Scientist: The target is a CHRD domain-containing protein from Armatimonadota, possibly a single domain of it: MKSLYKHIGLLIGTAFFVGSTQAVLYTFSDPIDGLQEVPPNASPGSGTAFGTYDSSTMTLSIGTSASGLLGPVTAAHIHGPAVPGVSAGVVFPLSGATGSTSYSSADVFVLTPTHEAAFLGGLWYVNIHSSVFPGGEIRGQLHPVPVPEPGTMVALLLGAGIAARRRRK

The starting design is a 78-residue minibinder: QQPDPDDDEDARAFRAFKAFMRRRAQKIVKKMRGDKPLTKADLKALRIYREMQRSDRGDDRHEPRLFRDAFRAFLAAQ

Computed backbone of the complex, before any changes:
């Protein structure tokens, strides 16, 4: 039994290494709201931070969309590193227009290894500031998740599935 | 009505584990702010912590395998 499980683990591990050693692409879609702010607030404003990260090029593509803020937007940023409930400094400014109670942006950033560790660790957040809440009206912690490469996933699934079925014979 | 004692113990253990992971994440944040190198264990802890955060907000779009496995290991070490 242990020998069989050892062989199963090896075959699956080998198929993994043949297809990919770790995720290259990540995606995220995370809520932005006042409950995540420091201190939490009851702003009716809400939004989403969404996008992709390619670890092979260290390139983050991030969009934001938010509406219903109490005051006009004065700034928006990516902040970190911080756990939820803790404030941190600005990492990147977001490029959206200010002066409205809605906000949208689309940005591309090249990350350093330290940036990547913080971002992939869930230690970055989007913060949208307004005239009513200069320190931030709504906040969204970012939670990227790995997305296997389509060709890599097909190869891994075919290899692992074939190996598993042939082993039963 | 009083909760089942096993449910209370499970809930207590789960809260303790989440507090443990949060404290570990905060120590890693201090390392980052101090420009200290992160270990592979630090990076794994951050991935577990990220899955924990998604689970806390009820996000089930991705299976939190690392988080669940780490919680089982935590229980076994208690």
């Amino acid at each position: 039994m242990k020998s069989l499980y050892k062989h199963i683990g090896l075959l699956i591990g080998t198929a993994f290494f043949v297809g990919s050693t770790q995720a290259v692409l990540y995606t995220f879609s995370d809520p932005i709201d006042g409950l995540q702010e420091v201190p939490p607030n009851a702003s009716p404003g809400s939004g989403t931070a969404f996008g992709t990260y390619d670890s092979s090029t260290m390139t983050l593509s991030i969009g934001t969309s938010a509406s219903g803020l109490l005051g006009p937007v004065t700034a928006a940023h990516i902040h970190g590193p911080a756990v939820p409930g803790v404030s941190a400094g600005v990492v990147f400014p977001l490029s959206g227009a200010t002066g409205s109670t809605s906000y949208s942006s689309a940005d591309v950033f090249v990350l350093t290894p330290t940036h990547e560790a913080a971002f992939l660790g869930g230690l970055w957040y989007v913060n949208i500031h307004s005239s009513v809440f200069p320190g931030g009206e709504i906040r969204g912690q970012l939670h990227p998740v790995p997305v296997p490469e389509p060709g890599t996933m097909v190869a891994l699934l075919l290899g692992a599935g074939i190996a598993a079925r042939r082993r039963r014979k | 009505q009083q909760p089942d004692p096993d449910d209370d113990e499970d809930a207590r253990a789960f809260r303790a584990f989440k507090a443990f992971m949060r404290r570990r994440a905060q120590k890693i944040v201090k390392k980052m702010r101090g420009d200290k190198p992160l270990t592979k264990a630090d990076l794994k802890a951050l991935r577990i912590y990220r899955e924990m955060q998604r689970s806390d907000r009820g996000d089930d779009r991705h299976e939190p395998r690392l988080f669940r496995d780490a919680f089982r290991a935590f229980l076994a070490a208690q």

How does it sit?

Colleague: All the structures and binding effects here are computed, and none is an experimental finding. The binder docks mainly through two helices. On helix 1, R22 and Q26 lie against the target's V83, while V29 and M32 cover its P81 and L123. R33 hydrogen-bonds to the target's P81 backbone. On helix 2, L46 meets the target's G121 and L123, and Y49 its V83 and P84. Further along, binder R50, Q53 and R54 surround target H143, and R57 forms a salt bridge with target D30.

Scientist: What happens in a mutant with V29Q and L43K?

Colleague: The pair is predicted to diminish binding sharply, leaving no reliable docking arrangement. V29 rests on the target's nonpolar P81 and L123, whereas L43, on helix 2, only grazes target A117. A polar amide may be a poor replacement for valine there, but the lysine could contribute too. The start remains our working design.

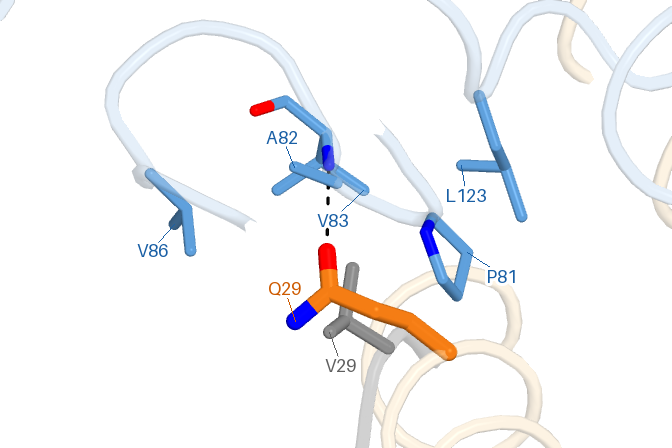
V29Q near target P81, V83 and L123, with the old side chain gray, the new one orange and target residues blue. The close-ups each come from a single predicted structure, whose polar contacts are dashed; some don't hold up in repeat predictions, and the text doesn't count them.

Scientist: And M32W alone?

Colleague: Predicted binding is greatly diminished, and the binder's placement becomes uncertain. M32 fits among the target's P81, A117, A118 and L123. Methionine is slender and flexible, so I infer that a broad, rigid indole cannot follow that surface, even though it is hydrophobic.

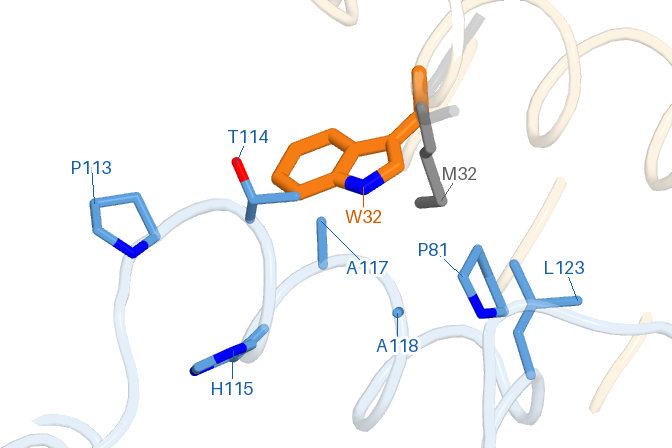
M32W laid onto the earlier pose, near target P81, A117, A118 and L123.

Scientist: What about P5L, near the beginning of helix 1?

Colleague: That is predicted to leave binding essentially unchanged. Neither proline nor leucine keeps in contact with the target, so the extra hydrophobic surface has no partner. We keep the proline.

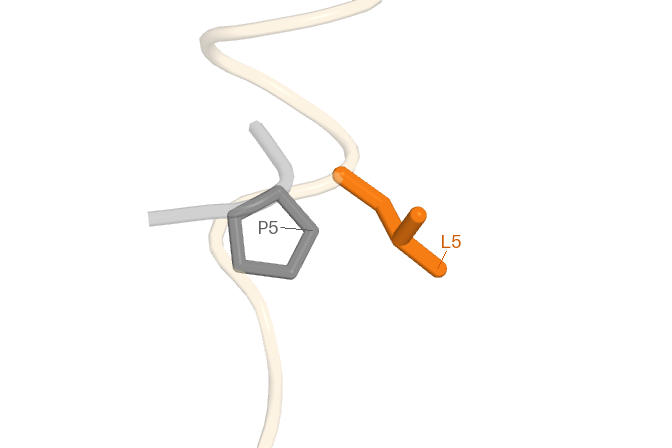
P5L, with no target residue close enough to draw.

Scientist: Suppose we combine R54G with R61E.

Colleague: Expected binding stays about level. R54 lies against the target's H143 and V145 and hydrogen-bonds to the H143 backbone, while R61, in a binder loop, bonds to the backbone of target S29. Neither replacement holds a contact. The pose shifts, with binder Q53 leaving target P84 and R57 losing its bond to target H143. This edge of the interface seems adaptable, but we retain both arginines.

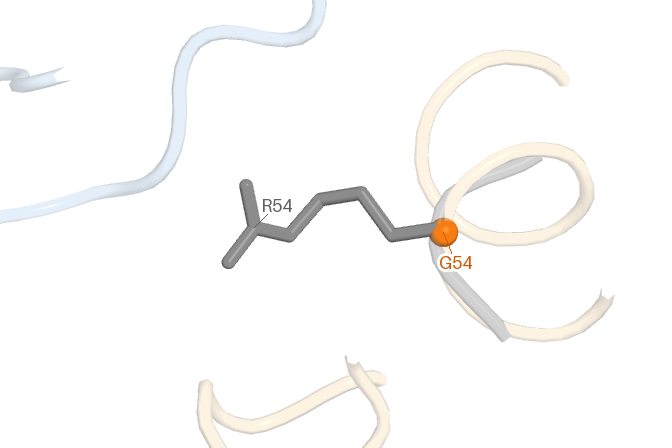
R54G, with the old binder laid onto the new pose and no target residue near enough to show.

Scientist: How does R22Y with L46T fare?

Colleague: It is predicted to diminish binding severely, with no dependable pose. Tyrosine removes the guanidinium of R22, a residue that hydrogen-bonds to the target's P84 backbone. Threonine is shorter and more polar than the leucine covering target G121 and L123. Either change could be responsible, and both are dropped.

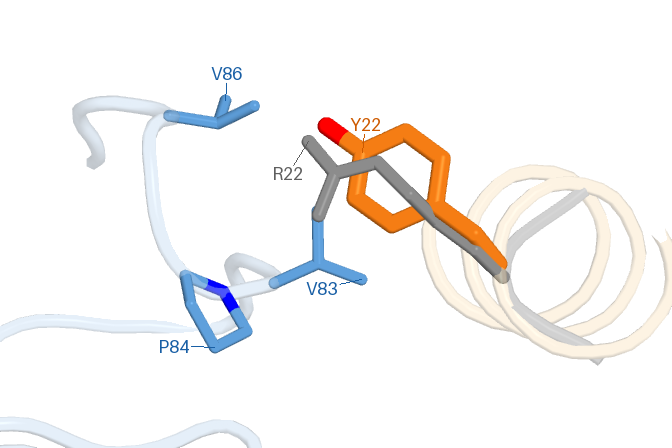
R22Y laid onto the earlier pose, beside target V83, P84 and V86.

Scientist: What does M32E do?

Colleague: Glutamate is predicted to diminish binding heavily, and the complex has no trustworthy arrangement. It is close to methionine in length, but would bring a charge against the target's P81, alanines and L123, which offer nothing to balance it. Taken with tryptophan, this suggests the site needs both nonpolar character and the right shape.

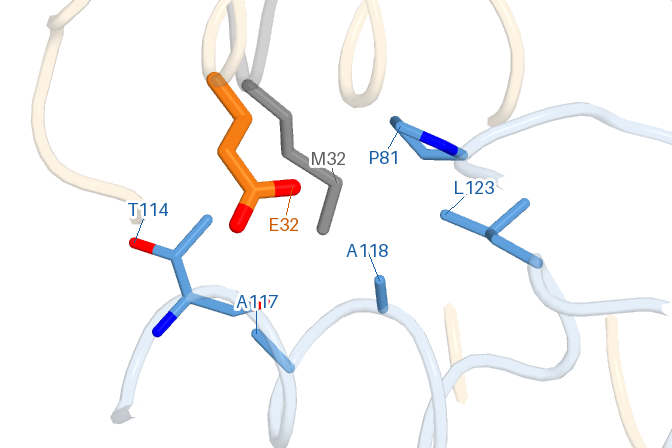
M32E laid onto the earlier pose, near target P81, T114, A117, A118 and L123.

Scientist: And R22V by itself?

Colleague: The prediction is plainly diminished binding. Arginine lies along the target's V83 and reaches the P84 backbone, whereas valine makes no lasting contact. Binder Q53 also loses its contact with target P84 and its hydrogen bonds to G122 and H143. Arginine's reach and hydrogen bonding probably help seat the whole binder, so it stays.

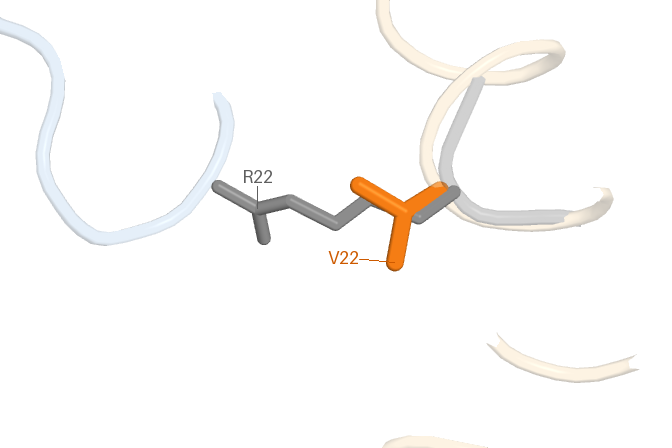
R22V, with the old binder laid onto the new pose and no target residue within drawing range.

Scientist: One turn along that helix, what about Q26Y?

Colleague: This substitution is predicted to diminish binding. Tyrosine touches the target's V83 just as glutamine does, but binder R22 loses both its V83 contact and its bond to the P84 backbone. The bulky ring may crowd out its neighbour, so we keep glutamine.

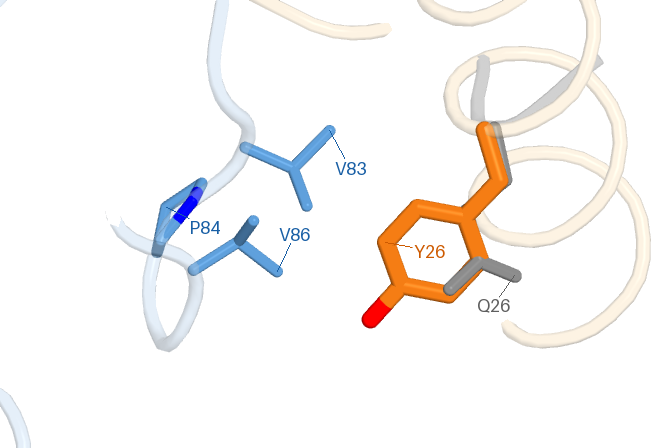
Q26Y near target V83, P84 and V86, with the old binder laid onto the new pose.

Scientist: Take Q53T and R54V together.

Colleague: Little change in binding is predicted. Q53 touches the target's P84 and hydrogen-bonds to its G122 backbone and H143, while threonine only brushes H143. Valine at 54 gives up arginine's backbone bond but still lies against target H143 and V145. Those hydrogen bonds appear dispensable in this combination. The working design stays as it is.

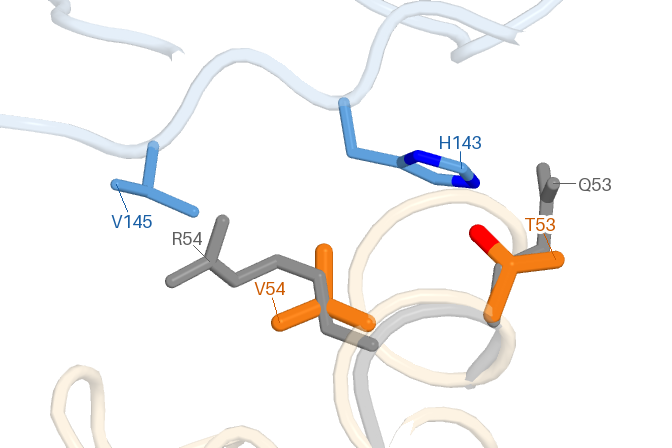
Q53T and R54V beside target H143 and V145, with the old binder laid onto the new pose.

Scientist: What comes of F20K with E63P?

Colleague: Together they are predicted to boost binding. Neither position, 20 in helix 1 or 63 in a loop, has a stable contact with the target before or after, so the contacts don't explain it. Proline might stiffen the loop, or lysine might suit its surroundings better, but neither substitution is isolated. This mutant becomes the working design.

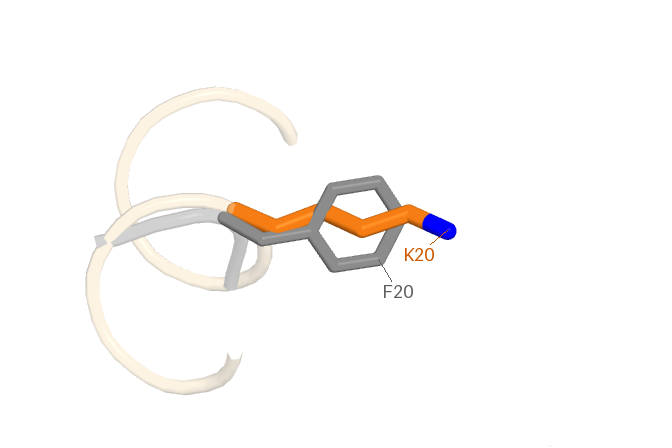
F20K, with no target residue close enough to appear.

Scientist: On that background, what does E51M do?

Colleague: Predicted binding hardly moves. E51, on helix 2, only skims the target's V145, and methionine makes no consistent contact. The pose shifts so that binder R57 lies against target D30, but binder D59 also approaches that like charge. Those effects might offset each other. We keep glutamate.

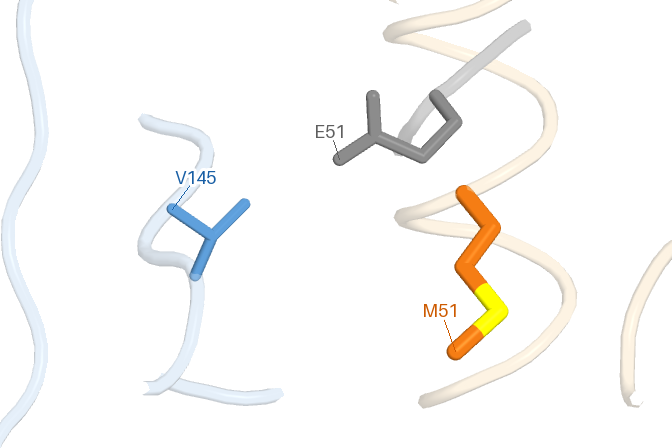
E51M beside target V145.

Scientist: And Q26L with Y49L?

Colleague: A large loss of binding is predicted, and no convincing pose emerges. Both original residues touch the target's V83, and Y49 also covers its P84. An aromatic face stacks well against proline, which leucine may not reproduce, although this mutant alone cannot separate the substitutions. Neither is kept.

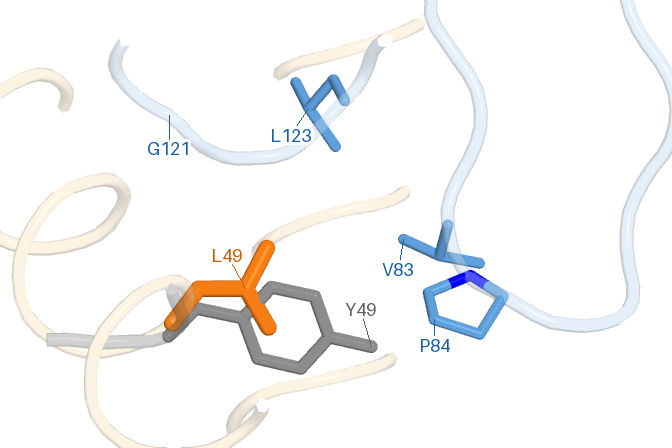
Y49L near target V83, P84, G121 and L123.

Scientist: What about L43M paired with L46T?

Colleague: That pair is predicted to diminish binding substantially. Methionine makes fuller contact with the target's A117 than L43 does, and binder Y49 gains contact with target L123. But where L46 sits snugly on target G121 and L123, threonine only skims them and A117. Both mutants containing L46T fare badly, which suggests that position needs leucine's nonpolar reach, though neither tests it alone. Both leucines stay.

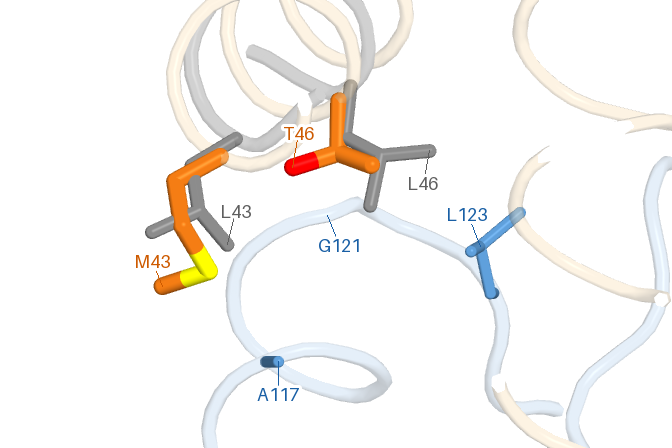
L43M and L46T near target A117, G121 and L123.

Scientist: How about V29F with R68V?

Colleague: Binding is expected to be strongly diminished, with the docking left unresolved. V29 fits against the target's P81 and L123, where phenylalanine may be too large, while R68 on helix 3 has no regular target contact. I suspect position 29, given the result with glutamine, but both mutants carry a second substitution. We pass on this pair.

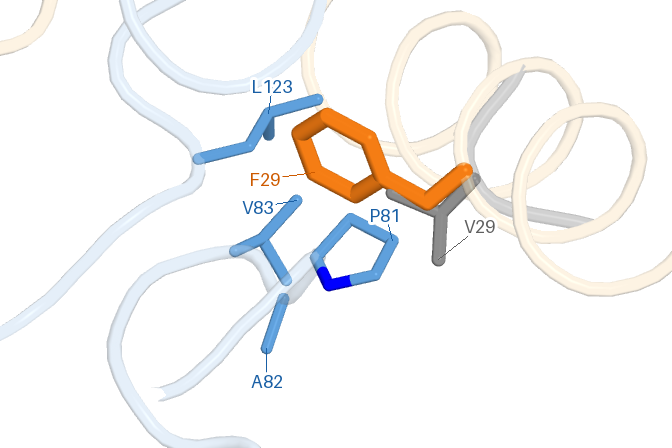
V29F laid onto the earlier pose, near target P81, A82, V83 and L123.

Scientist: What happens with Q53K and R54N?

Colleague: They are predicted to diminish binding by a wide margin. Lysine loses glutamine's hydrogen bonds and only grazes the target's H143. Asparagine trades contact with target H143 and V145 for a bond to the P144 backbone. Binder R57, R61 and H62 gain contacts, but L46, Y49 and R50 lose theirs with target G121, P84 and H143, respectively. Since Q53T with R54V tolerates losing those glutamine bonds, the disturbance along helix 2 is a likelier cause. The working design is unchanged.

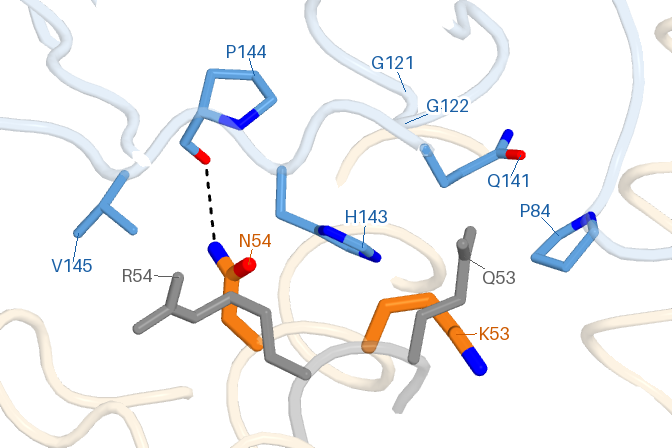
Q53K and R54N near target P84, G122, H143, P144 and V145.

Scientist: And R50N?

Colleague: Asparagine is predicted to boost binding. Arginine hydrogen-bonds to the target's L120 and P144 backbones. Asparagine gives up the L120 bond, keeps the one to P144, adds one to H143, and nestles against G121, G122 and H143. Binder M32, L46 and Y49 gain contact with target T114, A117 and L123, respectively, although L46 leaves G121. A short amide probably lets the helix settle better against this glycine-lined surface. R50N joins the working design.

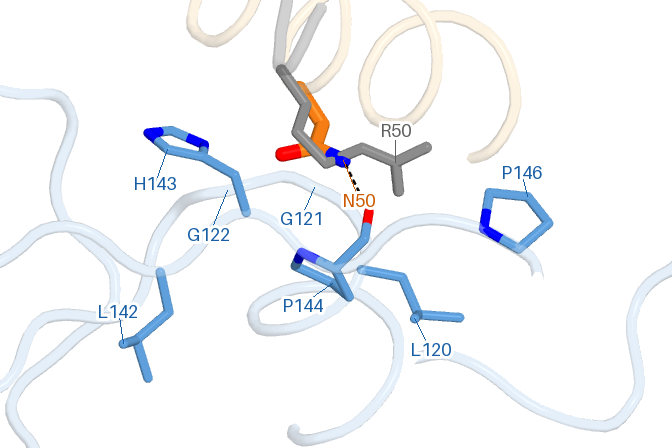
R50N among target L120, G121, G122, H143 and P144.

Scientist: With that in place, what does Q26L do alone?

Colleague: It is predicted to have little effect on binding. Leucine takes over glutamine's contact with the target's V83, while binder Y49 loses touch with target P84. So position 26 apparently needs no amide. This also points to Y49L as the trouble in the earlier pair, although the background now differs. We keep Q26.

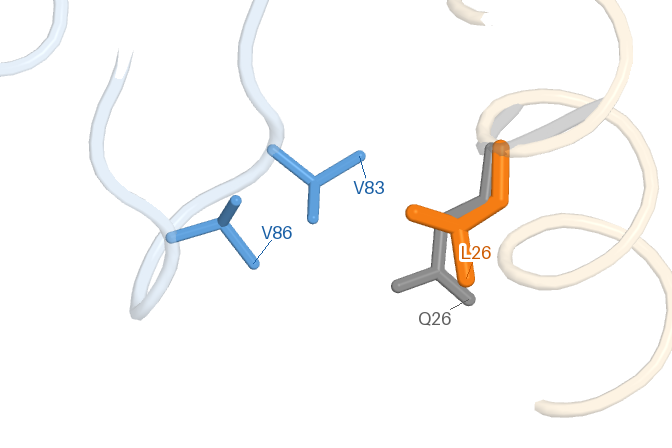
Q26L beside target V83 and V86.

Scientist: Which design comes out best overall?

Colleague: The one carrying F20K, R50N and E63P. It is predicted to bind far better than the start, and its interface is modelled with confidence: QQPDPDDDEDARAFRAFKAKMRRRAQKIVKKMRGDKPLTKADLKALRIYNEMQRSDRGDDRHPPRLFRDAFRAFLAAQ

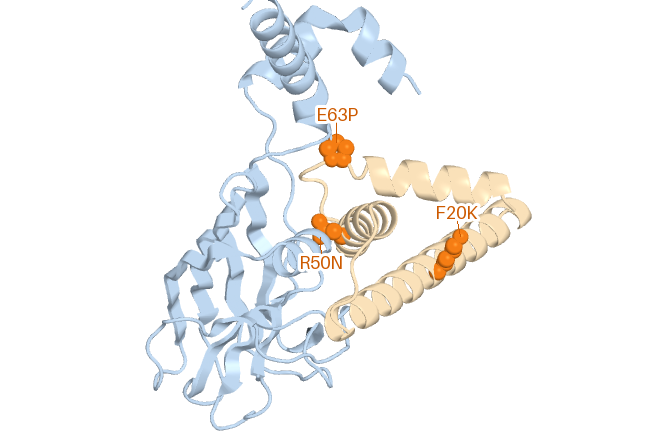
The whole final complex, with the target pale blue, the binder pale orange and side chains that differ from the start as orange spheres.

Scientist: So what does this target want from a binder?

Colleague: The predictions favor close-fitting nonpolar side chains over the target's P81, A117, A118 and L123. Methionine at binder position 32 has the most direct support, with valine at 29 and leucine at 46 supported by paired substitutions. Over the target's V83 and P84, they favor a long hydrogen-bond donor, arginine, at 22 and probably an aromatic ring at 49, with glutamine or leucine at 26. Beside target G121, G122 and H143, they prefer compact asparagine at 50 to arginine. Away from the interface, K20 and P63 are favored as a pair.

Binder positions 51, 53, 54 and 61 allow some latitude, though Q53K with R54N is strongly disfavored. The other things to avoid are a negative charge or a large ring at 32, a short side chain at 22, tyrosine at 26, and probably polar or bulky replacements at 29 and threonine at 46.